Q: How can a nanobody grip a site that mixes an exposed aromatic ring, charged and polar side chains, and strand backbone in need of hydrogen-bond partners? The target is an HMA domain-containing protein from Bacteroidia.

Target sequence: MKKIITLFAVIALSTGIGFAQKQQKKEKKQEVIEFTLNEEICQNCKRKIDNNIAFEKGVTGITYGKDGSTVQIRYRTDRTDPEKLQLAFEKVKLEVVEAKPIEQPAKKK

Starting nanobody: QLQLVESGGGLVQAGGSMRLSCAASRNIINIKFGWHRQAPGKQRELVAKISGTVPDYADSVKGRFTISRDNTKNTVYLQMNSLKVEDTAVYYCAAFDHTTRRVYWGQGTQVTVSS

A model of the two together, with the target as the first chain:
């Protein structure tokens, strides 16, 4: 494994041999913030979140955590940020008590 | 995976009417929709949303705007009546797909209301 990776890197630098896939690609950044609410997220709360937060500028996804008190918001970083998203929750009377960035796996090609 | 294309915008006189369309690239049965607008120098605001067959409106447009959907044409509409100059904005269609848990946005269509 390490030998193969090192060999490819050296070959690519010295000979310019292309690879089957691109090394990296800049994409419009999306990140995930996990909000913990002050109470369990009941079905009525899920309906309120799906109906109101999904349409907040920059939001691209909403996923609920298994623990019943967290919700993960996927968003475009060029359109919004966690502070604006937290304000959006507060506007619909949902109190956020913790906000934690979630690492995303590398996008697959 | 869901593409949204708005159409129907343009120039209209105050007091007039205009209908916006949001064509979706596939079946919209399990999808909630919203119309948003952004006027120059202002923050984007939700104008109307529809969940199933239940609409909801911002106070500024109640009684003048109607959101509707035609699932057979995969299209959502915004009928805008009694238009005012302050309705001038770029209007965006948004969709939340409950199956994928993802949100999709259209490119926007300009609505200009002249006095």
């Amino acid at each position: 494994m390490k030998k193969i990776i090192t060999l490819f890197a050296v070959i690519a630098l010295s000979t310019g041999i292309g690879f089957a896939q691109k090394q990296q690609k800049k994409e419009k950044k999306q990140e995930v913030i996990e909000f913990t609410l002050n109470e369990e997220i009941c079905q009525n709360c899920k309906r309120k979140i799906d109906n109101n937060i999904a349409f907040e500028k920059g939001v691209t996804g909403i996923t609920y955590g298994k623990d019943g008190s967290t919700v993960q918001i996927r968003y475009r970083t060029d359109r919004t940020d966690p502070e604006k998203l937290q304000l959006a929750f507060e506007k619909v009377k949902l109190e956020v008590v913790e906000a934690k960035p979630i690492e995303q796996p590398a996008k697959k090609k | 995976q869901l593409q949204l294309v708005e159409s129907g915008g343009g120039l209209v006189q105050a007091g007039g009417s205009m209908r916006l369309s949001c064509a979706a690239s596939r079946n919209i049965i399990n999808i909630k929709f919203g119309w948003h607008r952004q006027a120059p120098g202002k923050q984007r605001e939700l104008v109307a949303k529809i969940s199933g067959t239940v609409p909801d409106y911002a106070d500024s447009v109640k009684g003048r705007f109607t959101i509707s959907r035609d699932n057979t044409k995969n299209t959502v509409y915004l009928q805008m009546n009694s238009l005012k100059v302050e309705d001038t904005a770029v209007y965006y269609c948004a969709a939340f797909d409950h199956t994928t848990r993802r949100v999709y946005w259209g490119q926007g269509t300009q609505v200009t209301v002249s006095s």

A: It needs nonpolar packing and polar partners in the same small area. Every structure and binding effect here comes from computational prediction, not measurement. Numbering runs sequentially along each chain, without an antibody scheme. Each step makes substitutions in the baseline, the best binder so far.

Q: What does alanine 94 to tyrosine do?

A: Ala94, in CDR3, rests against Phe55 on a target helix. Predicted binding is weaker with tyrosine. The variant has no reliable pose, perhaps because the rigid ring fits poorly.

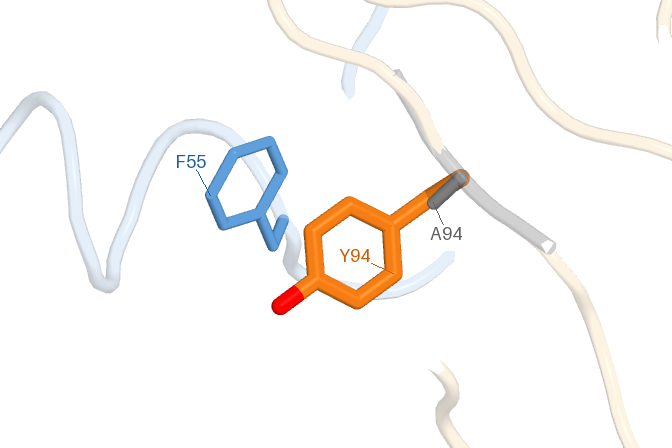
Alanine 94 to tyrosine beside target Phe55, with the old side chain gray, the new one orange and target residues blue. Throughout, dashed lines are the polar contacts of just the one model drawn; the text follows the consensus of the predictions, so the two can differ.

Q: And valine 103 to phenylalanine?

A: This CDR3 valine touches target Ala54, Val59 and Thr60, pairing backbones with Thr60. The variant ranks lower. Its placement is uncertain, and the ring may be too large.

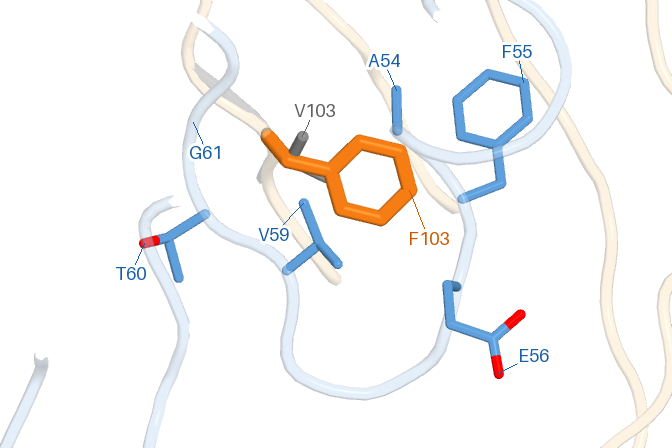
Valine 103 to phenylalanine, overlaid on the earlier pose near target Ala54, Val59 and Thr60.

Q: What about arginine 101 to alanine?

A: Arg101, in CDR3, forms a salt bridge with target Asp50, hydrogen-bonds to the target's Ile62 backbone and lies against its Tyr64. Computed binding goes down. No dependable pose emerges, plausibly because alanine cannot pair with the acid.

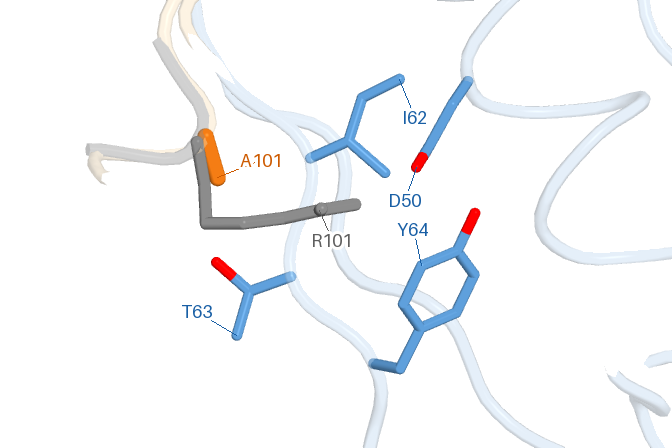
Arginine 101 to alanine, overlaid on the earlier pose near target Asp50, Ile62 and Tyr64.

Q: How does histidine 98 to tryptophan fare?

A: His98, in CDR3, only grazes target Asp50. The predicted effect is negative. Without a trustworthy pose, the cause is unclear.

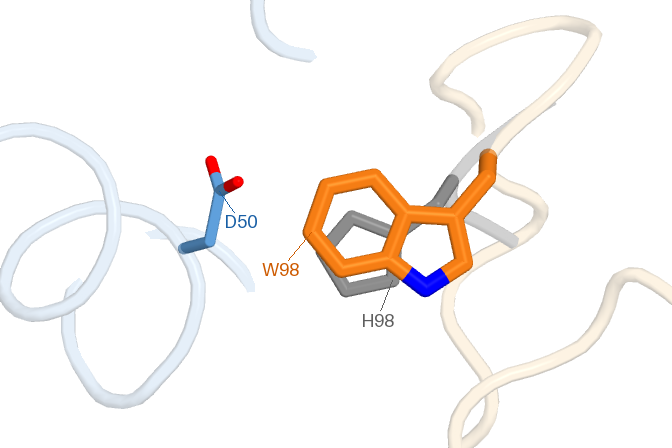
Histidine 98 to tryptophan beside target Asp50.

Q: And threonine 100 to aspartate?

A: Thr100, also in CDR3, makes no consistent target contact. Predicted binding is stronger, so Asp100 joins the baseline. It has no steady partner either, and contacts do not explain the gain.

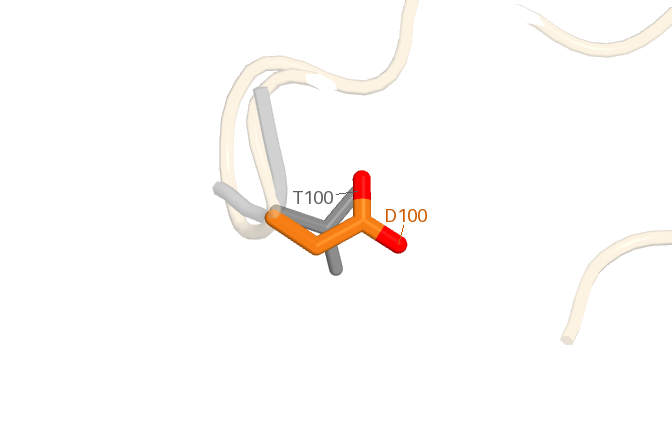
Threonine 100 to aspartate, with the old binder overlaid on the new pose and no target residue close enough to draw.

Q: What about alanine 95 to tyrosine with arginine 102 to glutamine?

A: In CDR3, Ala95 brushes target Phe55, while Arg102 lies against the similarly charged target Arg74. The pair ranks far lower and cannot be placed reliably. Tyrosine's bulk may outweigh any relief of repulsion, but neither substitution is isolated.

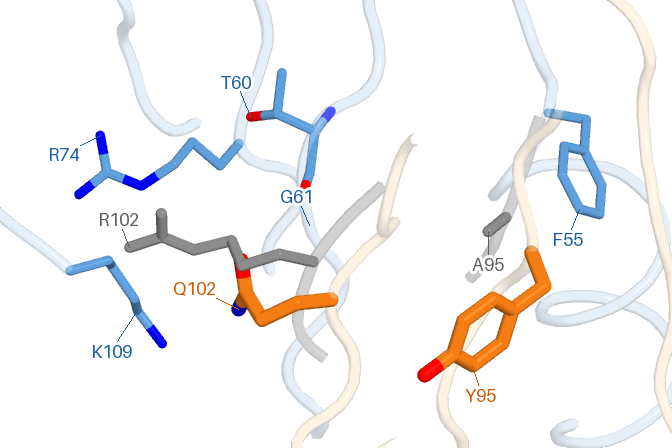
Alanine 95 to tyrosine and arginine 102 to glutamine near target Phe55, Thr60 and Arg74.

Q: And phenylalanine 96 to valine with histidine 98 to phenylalanine?

A: Phe96, in CDR3, spans target Asp50, Ala54, Phe55 and Ile62, and binder His98 now leans on that aspartate. Computed binding goes down sharply. The pose is unresolved; losing the broad ring at 96 may matter, though either change could be responsible.

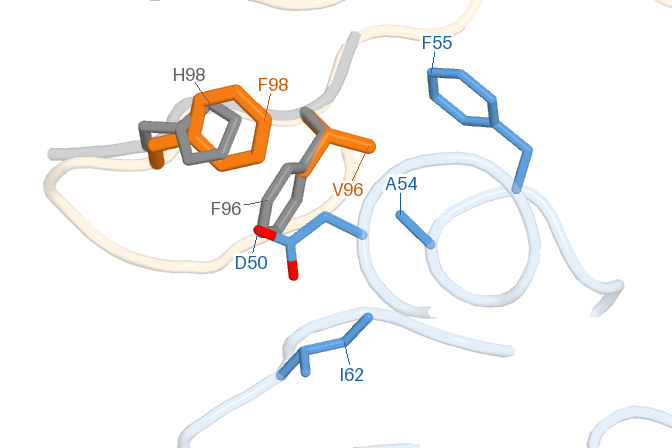
Phenylalanine 96 to valine and histidine 98 to phenylalanine, overlaid on the earlier pose near target Asp50, Ala54, Phe55 and Ile62.

Q: What does valine 103 to lysine do?

A: Valine still nestles among target Ala54, Val59 and Thr60. The variant is predicted to bind far worse and finds no convincing pose. Taken with phenylalanine, this suggests a spot suited to something compact and nonpolar.

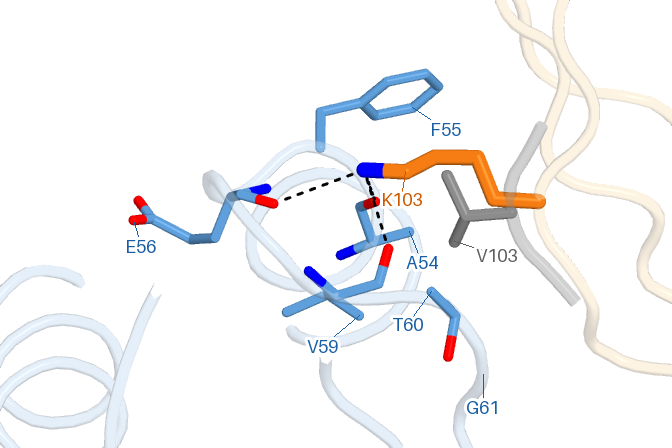
Valine 103 to lysine near target Ala54, Val59 and Thr60.

Q: How about serine 51 to threonine with alanine 94 to leucine?

A: Binder Ser51, in CDR2, hydrogen-bonds to target Asn51, and binder Ala94 touches target Phe55. Predicted binding is far stronger, and both substitutions enter the baseline.

Threonine trades the hydrogen bond for packing against target Asn51 and Phe55. Binder Leu94 meets Phe55 too, joined by binder Lys32 and Leu46. Binder His36 and Phe96 stop packing on that ring, and Phe96 also leaves target Ile62. Aliphatic groups may enclose the ring better, with leucine adapting where tyrosine cannot, but neither substitution earns the credit alone.

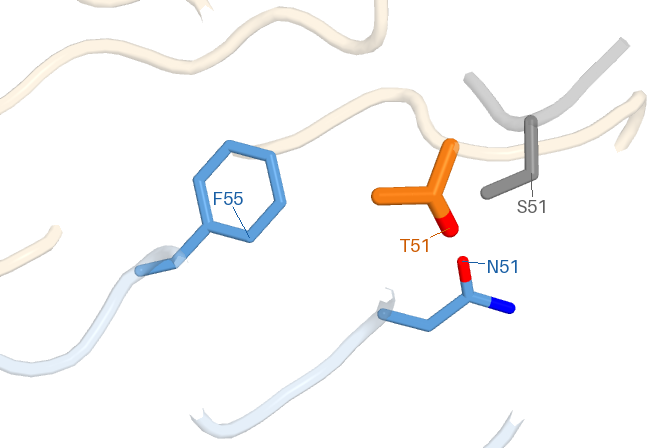
Serine 51 to threonine beside target Asn51 and Phe55.

Q: What happens with arginine 101 to tyrosine?

A: Arginine still engages target Asp50, Ile62 and Tyr64. This step ranks far lower. Tyrosine keeps the backbone pairing and the Tyr64 contact, but loses the salt bridge and the additional hydrogen bond to Ile62. Those losses probably dominate, even though binder Phe96 regains target Phe55 and Ile62, and binder Arg102 no longer sits close to target Arg74.

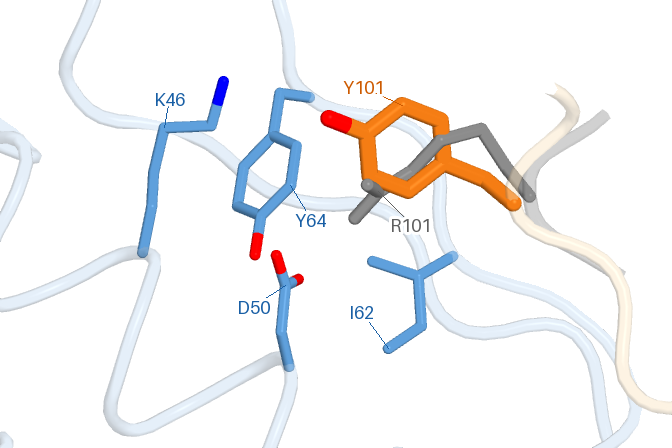
Arginine 101 to tyrosine near target Lys46, Asp50, Ile62 and Tyr64.

Q: And glycine 34 to isoleucine?

A: Gly34, in CDR1, is just within reach of target Phe55. The predicted effect is strongly negative. No pose is credible, possibly because a side chain here takes the room that ring needs.

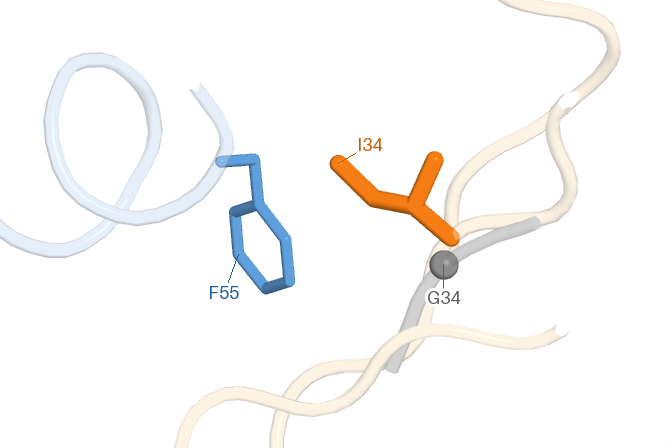
Glycine 34 to isoleucine beside target Phe55.

Q: What about arginine 102 to alanine with valine 103 to threonine?

A: The arginine sits near target Arg74, and the valine against target Ala54, Val59 and Thr60. Predicted binding is much weaker.

Alanine only skims target Thr60 and Gly61. Threonine keeps the Thr60 contacts and hydrogen-bonds to the target's Ala54 backbone, but loses the packing on Ala54 and Val59. Binder Lys49 also loses contact with target Phe55. A polar bond may not repay lost nonpolar packing, although removing the arginine could contribute.

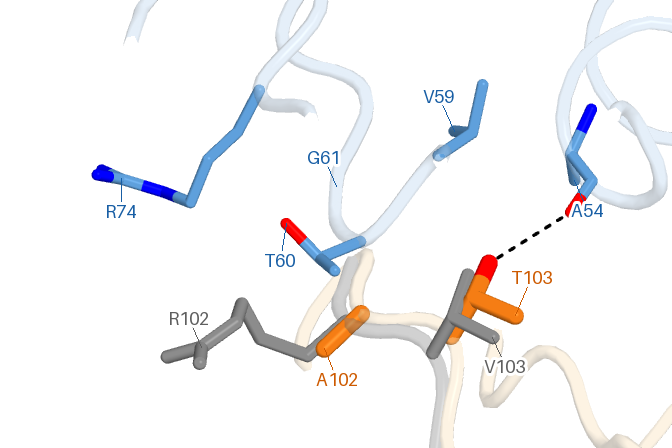
Arginine 102 to alanine and valine 103 to threonine near target Ala54, Val59, Thr60 and Arg74.

Q: And glycine 34 to leucine with phenylalanine 96 to tyrosine?

A: The glycine grazes target Phe55, while the phenylalanine covers target Asp50 and Ala54. Computed binding goes down steeply, leaving the pose uncertain. Crowding at 34 would match the isoleucine result, but tyrosine's hydroxyl may also play a part.

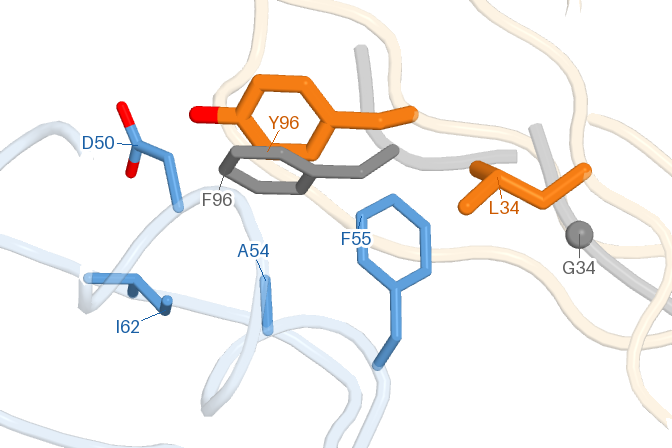
Glycine 34 to leucine and phenylalanine 96 to tyrosine near target Asp50, Ala54, Phe55 and Ile62.

Q: How does arginine 101 to valine fare?

A: Arginine links target Asp50 with the strand carrying Ile62 and Tyr64. With valine, the design is predicted to bind far worse. It has no reliable placement, presumably because a short hydrocarbon cannot supply arginine's polar contacts.

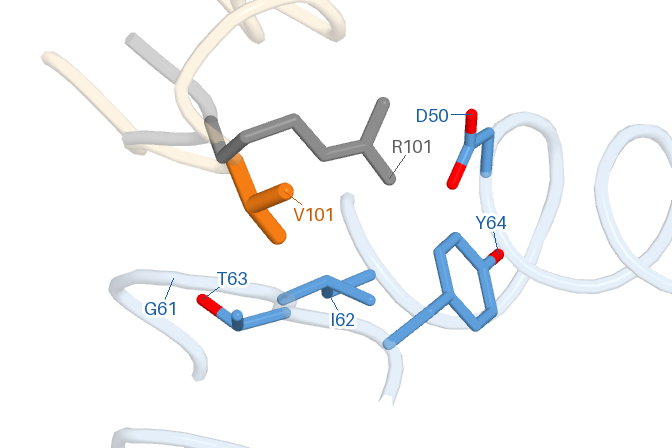
Arginine 101 to valine, overlaid on the earlier pose near target Asp50, Ile62 and Tyr64.

Q: And arginine 101 to lysine?

A: Arginine offers charge to target Asp50 and hydrogen bonding to target Ile62. Lysine ranks far lower, with no settled pose. Charge alone seems insufficient; arginine's flat guanidinium group may reach both partners at once.

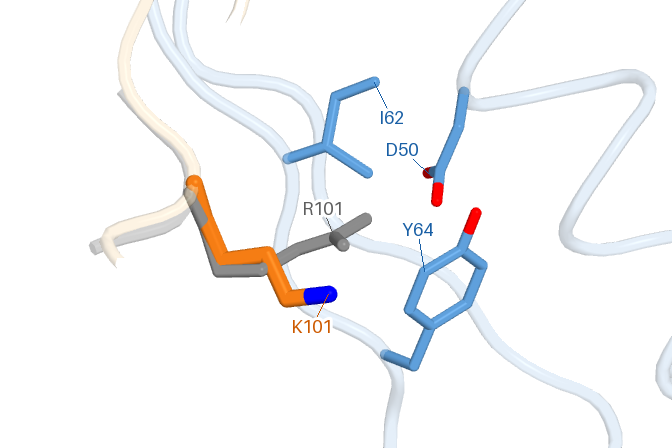
Arginine 101 to lysine near target Asp50, Ile62 and Tyr64.

Q: What does lysine 32 to serine do?

A: Lys32, in CDR1, now hydrogen-bonds to target Asn51 and lies against both it and target Phe55. Computed binding goes up, and Ser32 joins the baseline. Serine keeps only the Phe55 contact, while binder Phe96 regains target Ile62. A smaller residue may let the loops settle more closely.

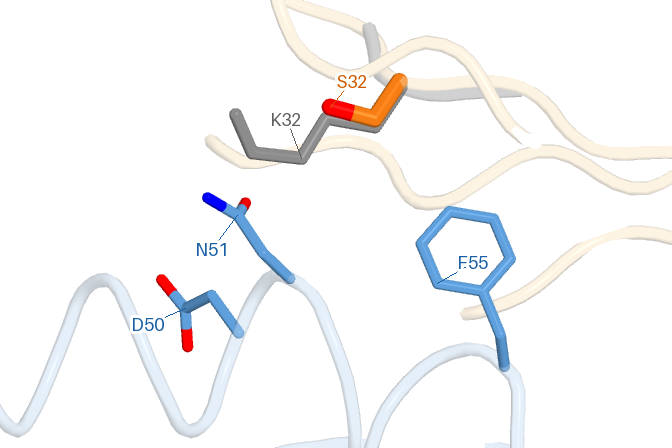
Lysine 32 to serine near target Asp50, Asn51 and Phe55.

Q: And threonine 51 to asparagine with arginine 101 to phenylalanine?

A: The threonine touches target Asn51 and Phe55, and the arginine bonds to target Asp50 and Ile62. Predicted binding is far weaker. No pose is dependable. Losing arginine is a likely cause given earlier steps, but asparagine's share is unknown.

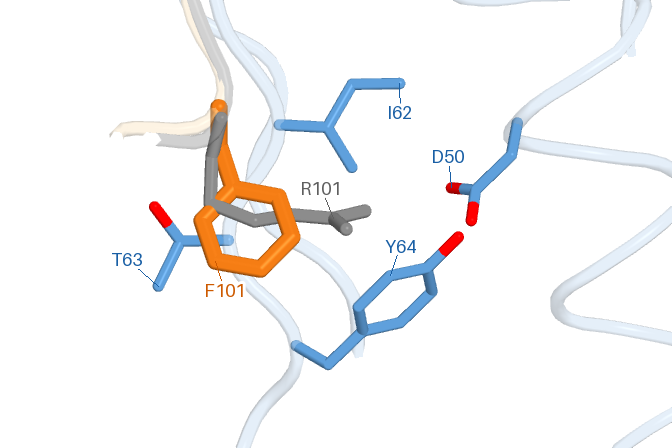
Arginine 101 to phenylalanine near target Asp50, Ile62 and Tyr64.

Q: Which design ranks highest overall?

A: The one combining lysine 32 to serine, serine 51 to threonine, alanine 94 to leucine and threonine 100 to aspartate. It is predicted to bind far better than the start, with a confidently modelled interface.

Its sequence: QLQLVESGGGLVQAGGSMRLSCAASRNIINISFGWHRQAPGKQRELVAKITGTVPDYADSVKGRFTISRDNTKNTVYLQMNSLKVEDTAVYYCLAFDHTDRRVYWGQGTQVTVSS

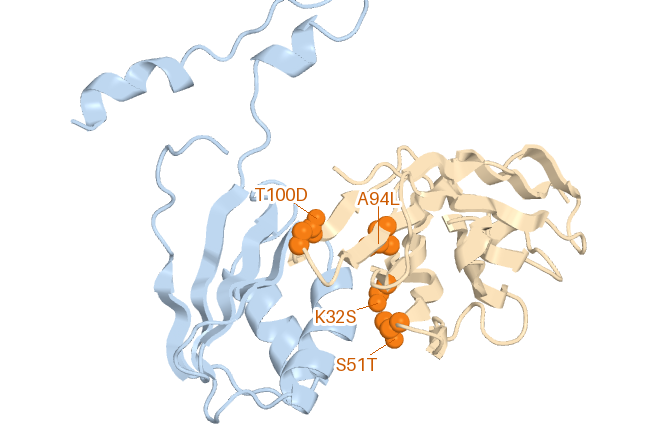
The final complex, with the target pale blue, the binder pale orange and side chains that differ from the start as orange spheres.

Q: So what does this target want from a binder?

A: The predictions favor a close fit around target Phe55, supplied by binder Leu46, Lys49, Thr51, Leu94 and a small Ser32, with Gly34 apparently leaving room. In CDR3, they favor arginine at 101 to join target Asp50 to the Ile62 backbone, and compact, nonpolar valine at 103 to cover target Ala54 and Val59 while pairing backbones with Thr60. Binder Phe96 spans helix and strand, though no step isolates it. Aspartate is favored over threonine at 100 for reasons the contacts leave open.

They disfavor replacing binder Arg101, even with lysine, adding bulk at 34, placing large or charged side chains at 103, and using tyrosine at 94 or tryptophan at 98.